The target is acylphosphatase, a small enzyme that hydrolyses acyl phosphates, and the binder is a 125-residue nanobody.

Target sequence: MSDDERATSDDGRVRAHVHVTGRVQGVFYRASTRDAARERGVDGWVRNLDDGRVEAVFEGPGDAVEAMVEWCETGSPAASVEGVDVASEAPEGITGFEIRR

Starting nanobody: QVQLVESGGGSVQAGGSLRLSCAASGTLDGIKFMGWFRQAPGKEREGVAALRMKRARRYYADSVKGRFTVSLDNAKNTVYLQMNSLKPEDTALYYCAASSSPGILLLPAKKYAYWGQGTQVTVSA

Predicted starting complex, target first:
């Protein structure tokens, strides 16, 4: 029987909710994330949290979202990423990629 | 070839904490993910948390994010699951598992080839 090879119930569209820890604020991380997501056709958003983390949502084709999650481990040139926490969510149909707050 | 042995289960009141351990013996070469599953009576086995090996990535089920943390001690080849703010619905048999399969999010159980025998966690109200 099919193993649900898409990792979701969607036709390849997935949504990842990501929290990035490290020296990730004040280093152009959000702008770099937006540019990387737009290059890959990934929808969503990115923002700084008051506790020093970066929060992002990536929605799109499974392989593109995985590439963005992988990108988050490096981030912008000046960033020093210590961890990337990822949770799956049901796609919400978001379009475009923007910096929030 | 890897063998997995879980420990650290037990009984705790709601709001409490437990830390599960999964000692891996053998080689982790080729293992892409290590993680934790749980199965409550009458429920399907579900993924809880996983690490992408050799990466800074950790994956969590929505129901445990913010409360559980998965980690790896490379020196001891041991994966931990720190469980905080436990709820009665966290009661389950918890399994450690390992996979050589690639993936994009929390992998389903069928992608895991290596399993421990399980450790019981019981959270009383």
């Amino acid at each position: 029987m099919s193993d649900d090879e898409r990792a979701t119930s969607d036709d390849g569209r997935v949504r990842a909710h990501v929290h990035v820890t490290g020296r990730v604020q004040g280093v152009f991380y959000r702008a770099s994330t937006r540019d990387a997501a737009r290059e890959r056709g990934v929808d969503g958003w990115v923002r700084n949290l008051d506790d020093g983390r970066v929060e992002a949502v990536f929605e799109g084709p499974g392989d593109a979202v995985e590439a963005m999650v992988e990108w988050c481990e490096t981030g912008s040139p000046a960033a020093s990423v210590e961890g990337v926490d990822v949770a799956s969510e049901a796609p919400e149909g978001i379009t475009g990629f923007e910096i929030r707050r | 070839q890897v063998q997995l042995v879980e420990s650290g289960g037990g009984s705790v009141q709601a709001g409490g904490s437990l830390r599960l351990s999964c000692a891996a013996s053998g080689t982790l070469d080729g293992i892409k993910f290590m993680g934790w599953f749980r199965q409550a009576p009458g429920k399907e086995r579900e993924g809880v948390a996983a690490l992408r090996m050799k990466r800074a990535r950790r994956y969590y089920a929505d129901s445990v994010k913010g409360r559980f943390t998965v980690s790896l001690d490379n020196a001891k080849n041991t994966v931990y699951l720190q469980m905080n703010s436990l709820k009665p619905e966290d009661t389950a048999l918890y399994y450690c598992a390992a996979s050589s399969s690639p993936g994009i999010l929390l992998l389903p159980a069928k992608k895991y080839a290596y399993w421990g025998q399980g450790t019981q966690v019981t959270v009383s109200a």

The site spans an acidic helix face bearing the target's Glu66, Glu70 and Glu73, and the adjoining strands, which include Val14, Ala16 and the stretch from Val81 to Ser88. The nanobody, numbered sequentially here, approached mainly through CDR2 and CDR3. All structures were predicted, and each mutation's effect was judged from a model's rating of the interface, with nothing measured.

## Variant 1: R57T

R57T, in CDR2, made a far better predicted binder. Arg57 had formed salt bridges with the target's Glu66 and Glu73 and lain against Val69, Glu70 and Val84. Threonine kept the Val84 contact and hydrogen-bonded to Glu73 through both side chain and backbone. A compact polar residue apparently suited this spot better than a long cation, and the variant became the baseline.

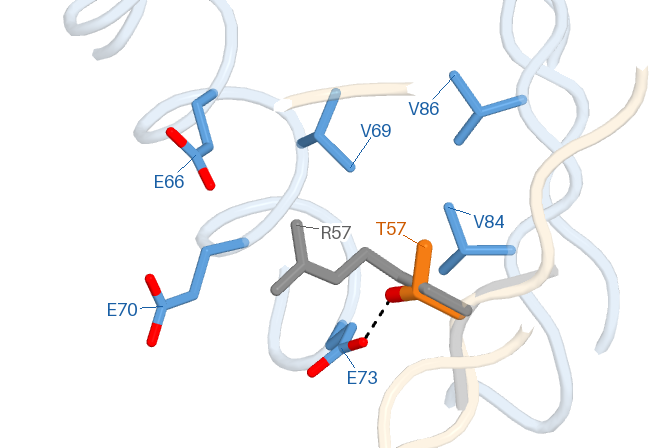
R57T near the target's Glu66, Glu73 and Val84, with the old side chain gray, the new one orange and target residues blue. Here and below, any dashes link polar atoms that lie close in one sampled model; a bond that most other predictions lack is treated as absent in the text.

## Variant 2: I104V

I104V, in CDR3, left predicted affinity essentially unchanged. Ile104 had made a backbone hydrogen bond to the target's Glu66, which valine only grazed. That contact seemed to matter little, and isoleucine stayed.

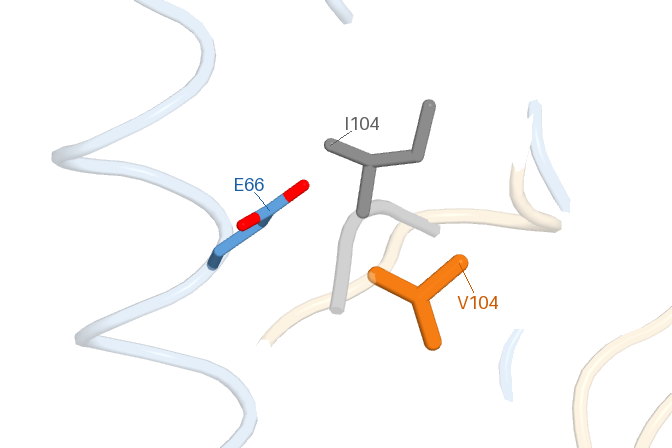
I104V beside the target's Glu66.

## Variant 3: R58T

With R58T, in CDR2, the modelled interface deteriorated sharply. Arg58 had paired its backbone with the target's Val84 and Val86, as neighboring strands do, while forming a salt bridge with Asp85. The threonine variant could not be docked reliably, so the loss of that charge pair is only a plausible cause.

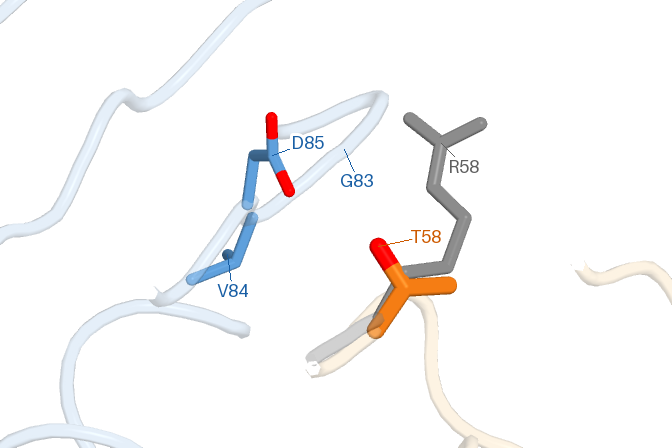
R58T with the target's Gly83, Val84 and Asp85.

## Variant 4: Y59R

Y59R, one step along CDR2, was strongly disfavored by the calculation. Tyr59 had rested on the target's Val86, and with arginine the model found no dependable placement. A flexible, charged side chain was probably a poor substitute for a ring on this nonpolar surface.

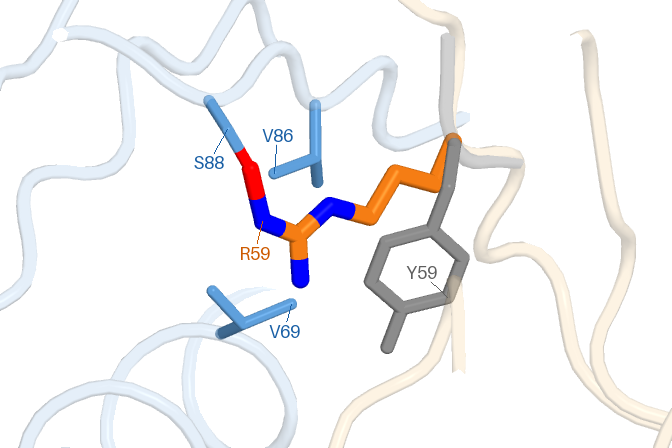
Y59R near the target's Val69, Val86 and Ser88.

## Variant 5: L105F

L105F, in CDR3, underperformed in silico. Leu105 had touched the target's Val14, Ala16 and Val65. Phenylalanine kept the first two but traded the helix residue Val65 for Val86, Ala87 and Ser88 on the strand. Although the binder's Arg55 and Ile104 also gained helix contacts, the ring seemed a poorer fit, and leucine was retained.

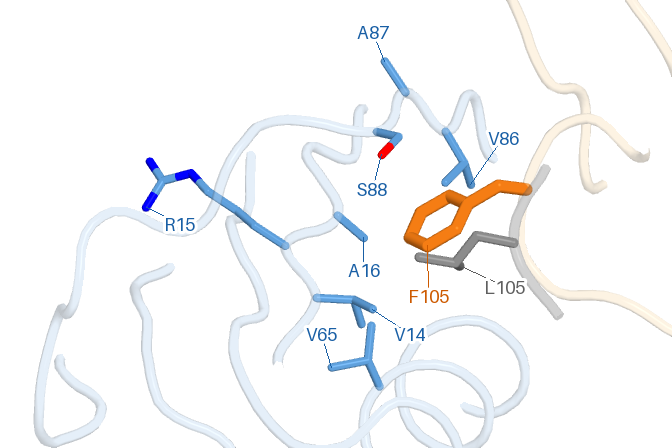
L105F among the target's Val14, Ala16, Val65 and Val86.

## Variant 6: P102N

The calculation was indifferent to P102N, in CDR3. Neither residue touched the target consistently. Elsewhere the binder's Arg52 and Ile104 gained contacts with the target's Glu66 and Leu105 lost Ala16, to no net effect, so the baseline stood.

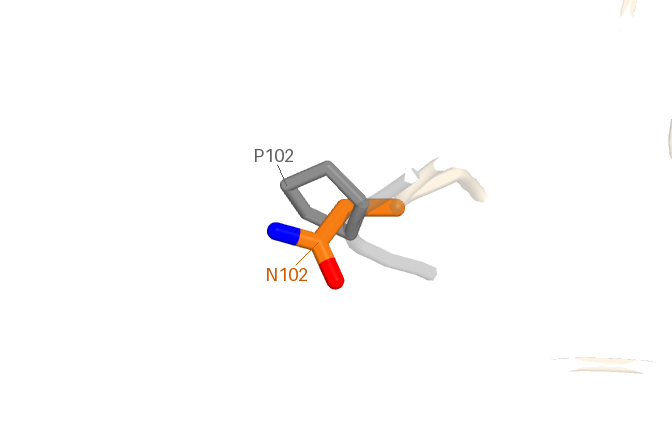
P102N, with no target residue close enough to draw.

## Variant 7: T57H

Predicted affinity decreased with T57H. Histidine gave up threonine's hydrogen bonds to the target's Glu73, bonding instead to the backbone of Val69 and leaning on Val69, Glu73 and Val84. The binder shifted, its Ala56 picking up Glu73 and its Leu105 leaving Ala16. The ring was probably too bulky for this CDR2 position.

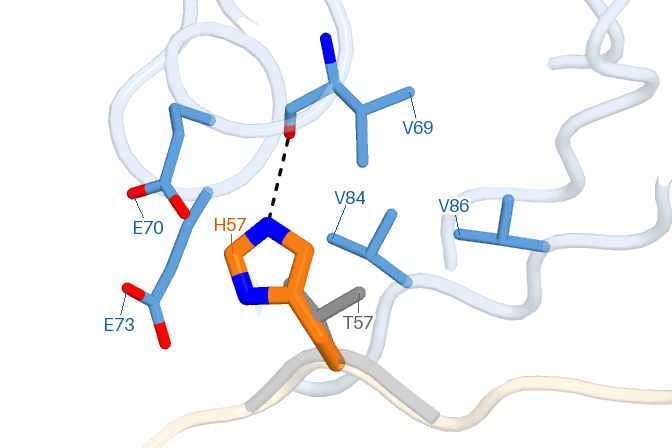
T57H near the target's Val69, Glu73 and Val84.

## Variant 8: L106I

L106I, in CDR3, gave a much poorer predicted binder. Leu106 had only brushed the target's Ser88, isoleucine made no lasting contact, and neighboring Leu105 lost the target's Ala16. Such small changes hardly explain so large a drop, though branching next to the backbone may have disturbed the loop.

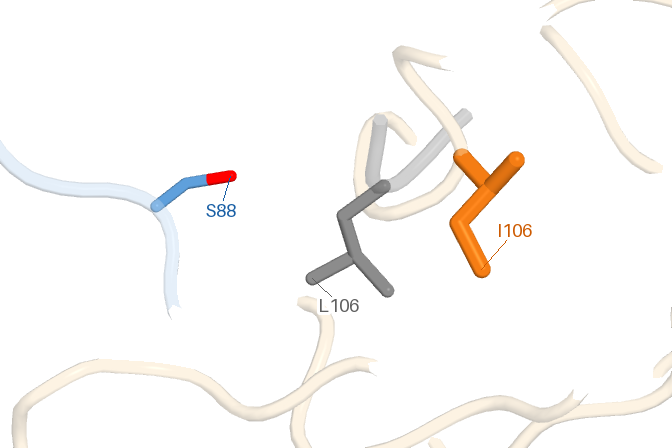
L106I beside the target's Ser88.

## Variant 9: R58I

The calculation disfavored R58I. Isoleucine preserved the backbone hydrogen bonds to the target's Val84 and Val86 but could not replace arginine's salt bridge with Asp85. Taken with R58T, this suggested that the charge pair added something beyond the strand pairing, and arginine remained.

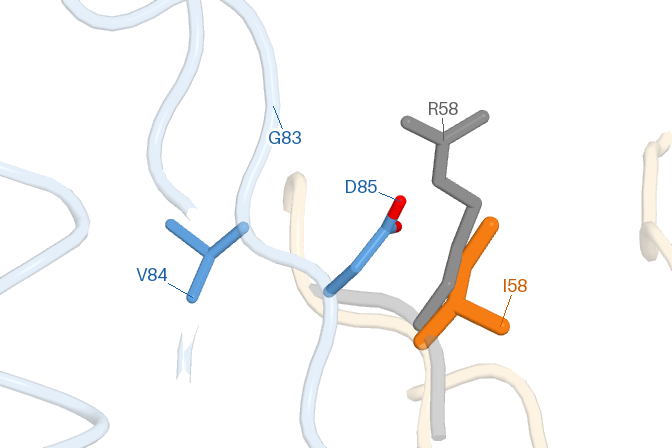
R58I against the target's Gly83, Val84 and Asp85.

## Variant 10: R52K

With R52K, in CDR2, the modelled interface improved. In the baseline, Arg52 had formed salt bridges with the target's Glu70 and Glu73. Lysine kept the positive charge but only skimmed these and Glu66, and the binder's Thr57 lost its backbone bond to Glu73. The contacts did not account for the gain. The mutation was carried forward alongside R57T.

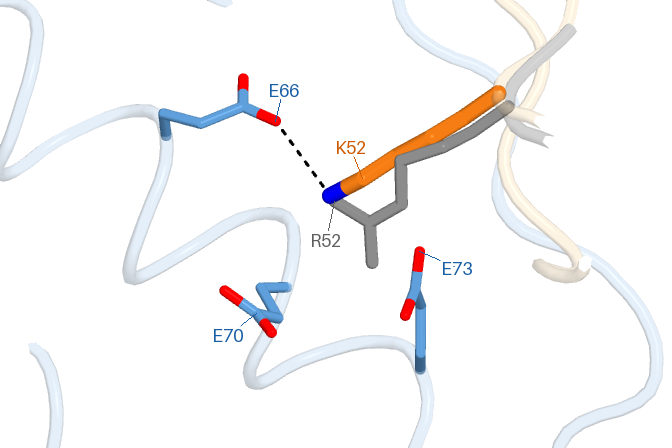
R52K facing the target's Glu66, Glu70 and Glu73.

## Variant 11: A109E

A109E, in CDR3, performed about the same in silico. Neither alanine nor glutamate engaged the target steadily, which may be why the added charge was tolerated. The binder's Tyr60 gained a backbone hydrogen bond with the target's Ser88, but the mutation was not kept.

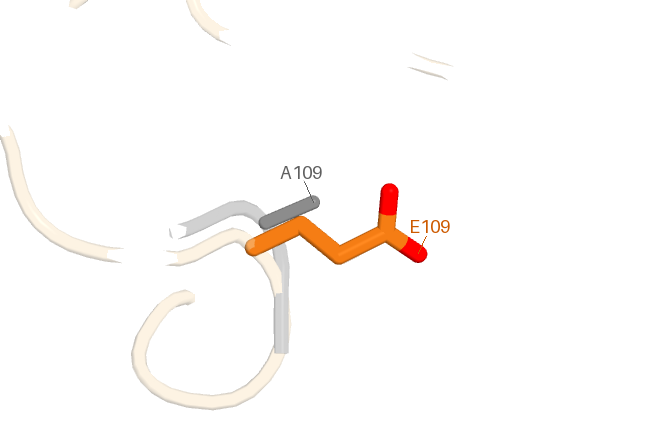
A109E, with no target residue within drawing range.

## Variant 12: Y59H

Y59H produced a poorer predicted binder. In this baseline Tyr59 both covered the target's Val86 and hydrogen-bonded to Glu66. Histidine held only Val86, and the binder's Thr57 lost Val84, although Ile104 gained a backbone bond to Glu66. Tyrosine's longer ring and hydroxyl seemed better able to span strand and helix.

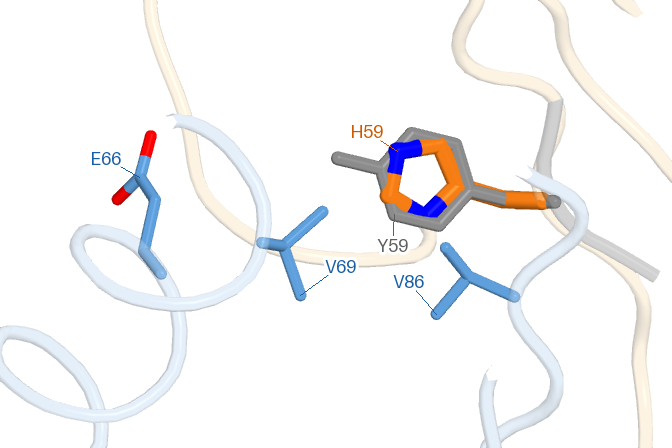
Y59H with the target's Glu66, Val69 and Val86.

## Variant 13: L106F

Predicted affinity increased greatly with L106F. Where leucine had just reached the target's Ser88, phenylalanine lay across Val14, Ala16, Val86, Ala87 and Ser88. The binder repositioned, with its Leu105 leaving Val14 and gaining Gly62 on the helix, and its Thr57 losing Val84. Covering this largely nonpolar patch with a flat ring probably drove the gain, and the mutation joined R52K/R57T in the baseline.

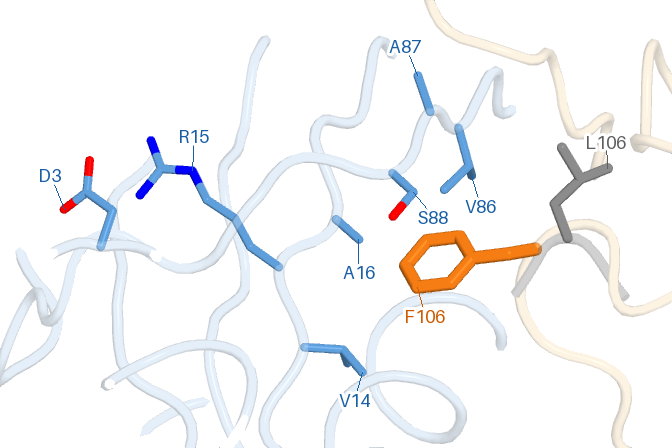
L106F over the target's Val14, Ala16, Val86, Ala87 and Ser88.

## Variant 14: L105Q

L105Q underperformed badly in silico. Leu105 now sat against the target's Gly62, Val65 and Glu66, whereas glutamine left the helix for Ala7 and Val14. A polar amide presumably could not replace leucine's hydrophobic packing, and new contacts from the binder's Thr57 and Lys65 did not compensate.

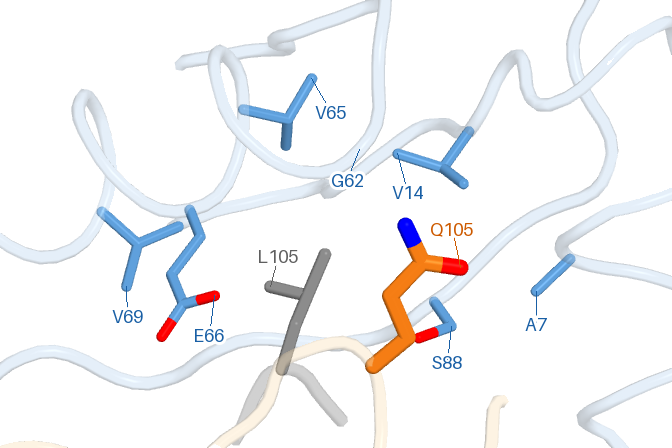
L105Q near the target's Ala7, Val14, Gly62, Val65 and Glu66.

## Variant 15: L105N

The modelled interface deteriorated severely with L105N. Asparagine lost all of leucine's helix contacts and scarcely met the target's Ser88. The binder moved, and its Phe106 came off Val14, Ala16 and Val86. Asparagine is close to leucine in size, so polarity was the likelier problem.

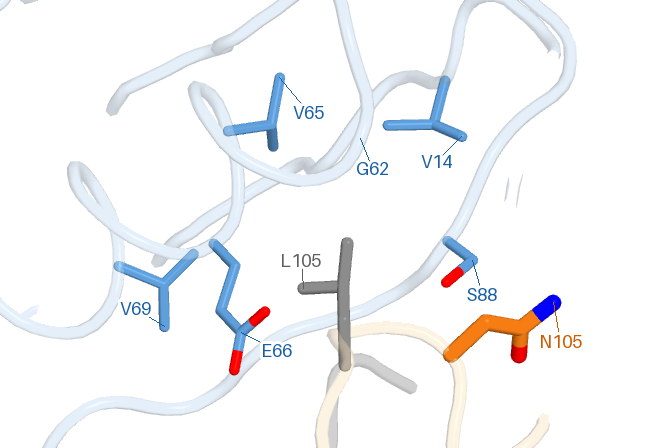
L105N with the target's Gly62, Val65, Glu66 and Ser88.

## Variant 16: L105W

L105W was a far poorer predicted binder. Tryptophan abandoned leucine's place on the helix and packed only on the target's Val14, while the binder's Phe106 lost Ala16, Val86 and Ala87. Hydrophobicity alone was evidently not enough, and the large indole may have crowded its neighbor.

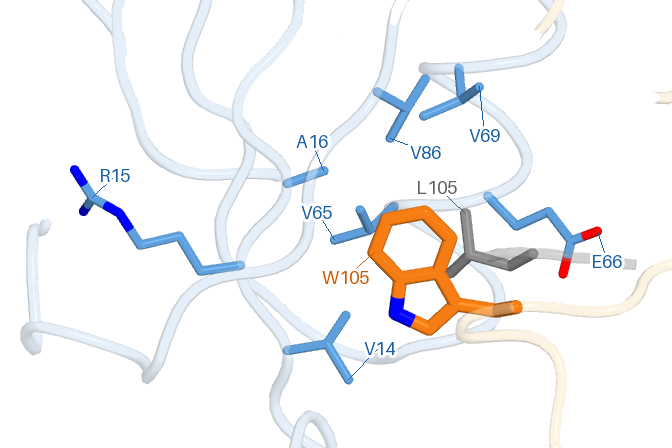
L105W near the target's Val14, Ala16, Val65 and Val86.

## Variant 17: F106Y

With F106Y, predicted affinity decreased steeply. Tyrosine kept the target's Val14 and Ser88 but lost Ala16, Val86 and Ala87. The binder shifted, with Leu105 slipping off the target's Gly62 and Thr57 regaining Val84. The added hydroxyl was probably hard to accommodate on this nonpolar patch, and phenylalanine stayed.

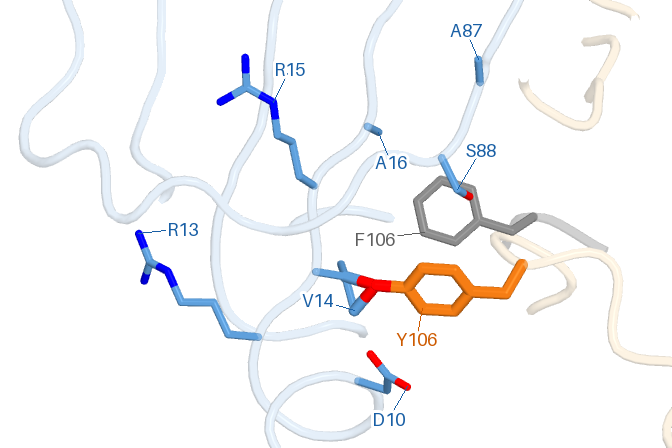
F106Y near the target's Val14, Ala16, Ala87 and Ser88.

## Variant 18: T57Y

The calculation heavily disfavored T57Y. Tyrosine exchanged threonine's hydrogen bond and packing with the target's Glu73 for contacts with Val69 and Val86. The binder's Tyr59 gained Ala87, but Phe106 lost it and Leu105 lost Gly62. As with arginine and histidine, a larger residue seemed to fit less well than threonine.

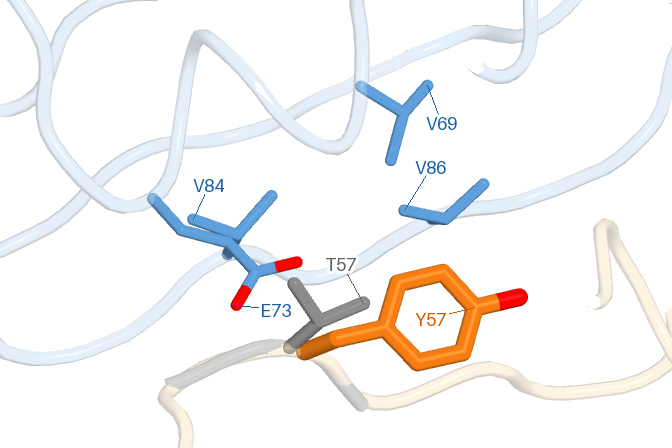
T57Y among the target's Val69, Glu73, Val84 and Val86.

## Variant 19: L105F

L105F, this time beside Phe106, underperformed by a wide margin in silico. The new ring kept the target's Val65 but left Gly62 and Glu66 for Val14, Ala16 and Val86, exactly the residues that Phe106 lost. The two rings apparently competed for one patch, and a new salt bridge from the binder's Lys65 to the target's Glu89 did not offset this.

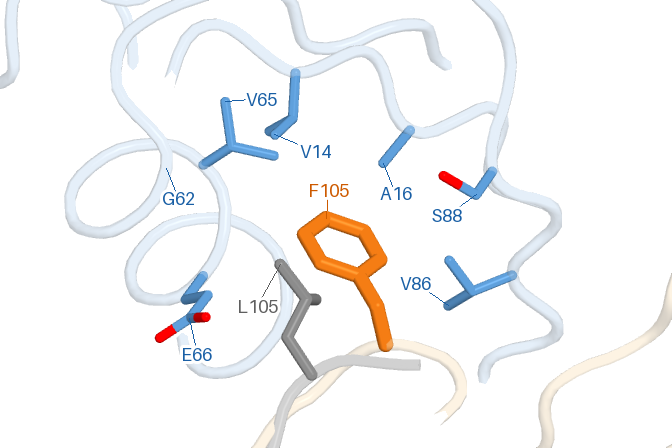
L105F with the target's Val14, Ala16, Val65 and Val86.

## What the predictions favor

The best design overall was R52K/R57T/L106F, a far better predicted binder than the starting nanobody, with a confidently modelled interface.

Final sequence: QVQLVESGGGSVQAGGSLRLSCAASGTLDGIKFMGWFRQAPGKEREGVAALKMKRATRYYADSVKGRFTVSLDNAKNTVYLQMNSLKPEDTALYYCAASSSPGILFLPAKKYAYWGQGTQVTVSA

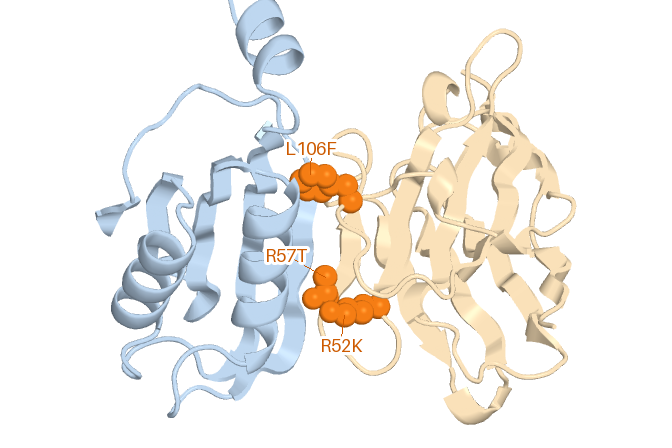
The final complex, with the target pale blue, the binder pale orange and the side chains that differ from the start as orange spheres.

In this model, the binder's Ala56, Arg58 and Tyr60 paired their backbones with the target's strand at Val84 and Val86. Along that strand, the predictions favored arginine at binder position 58, to meet Asp85, and tyrosine at 59, over Val86. On the helix, the target's Glu73 took a hydrogen bond from the small, polar Thr57 and, in the final model, a salt bridge from Lys52.

In CDR3, the predictions favored two distinct hydrophobic shapes: leucine at 105 against the target's Gly62, Val65 and Glu66, and phenylalanine at 106 over Val14, Ala16 and Val86 to Ser88. The single substitutions tried at binder positions 102, 104 and 109 made little difference. The calculations argued against bulky residues at 57, removing the charge at 58, arginine or histidine at 59, amides or aromatics at 105, and isoleucine or a ring hydroxyl at 106.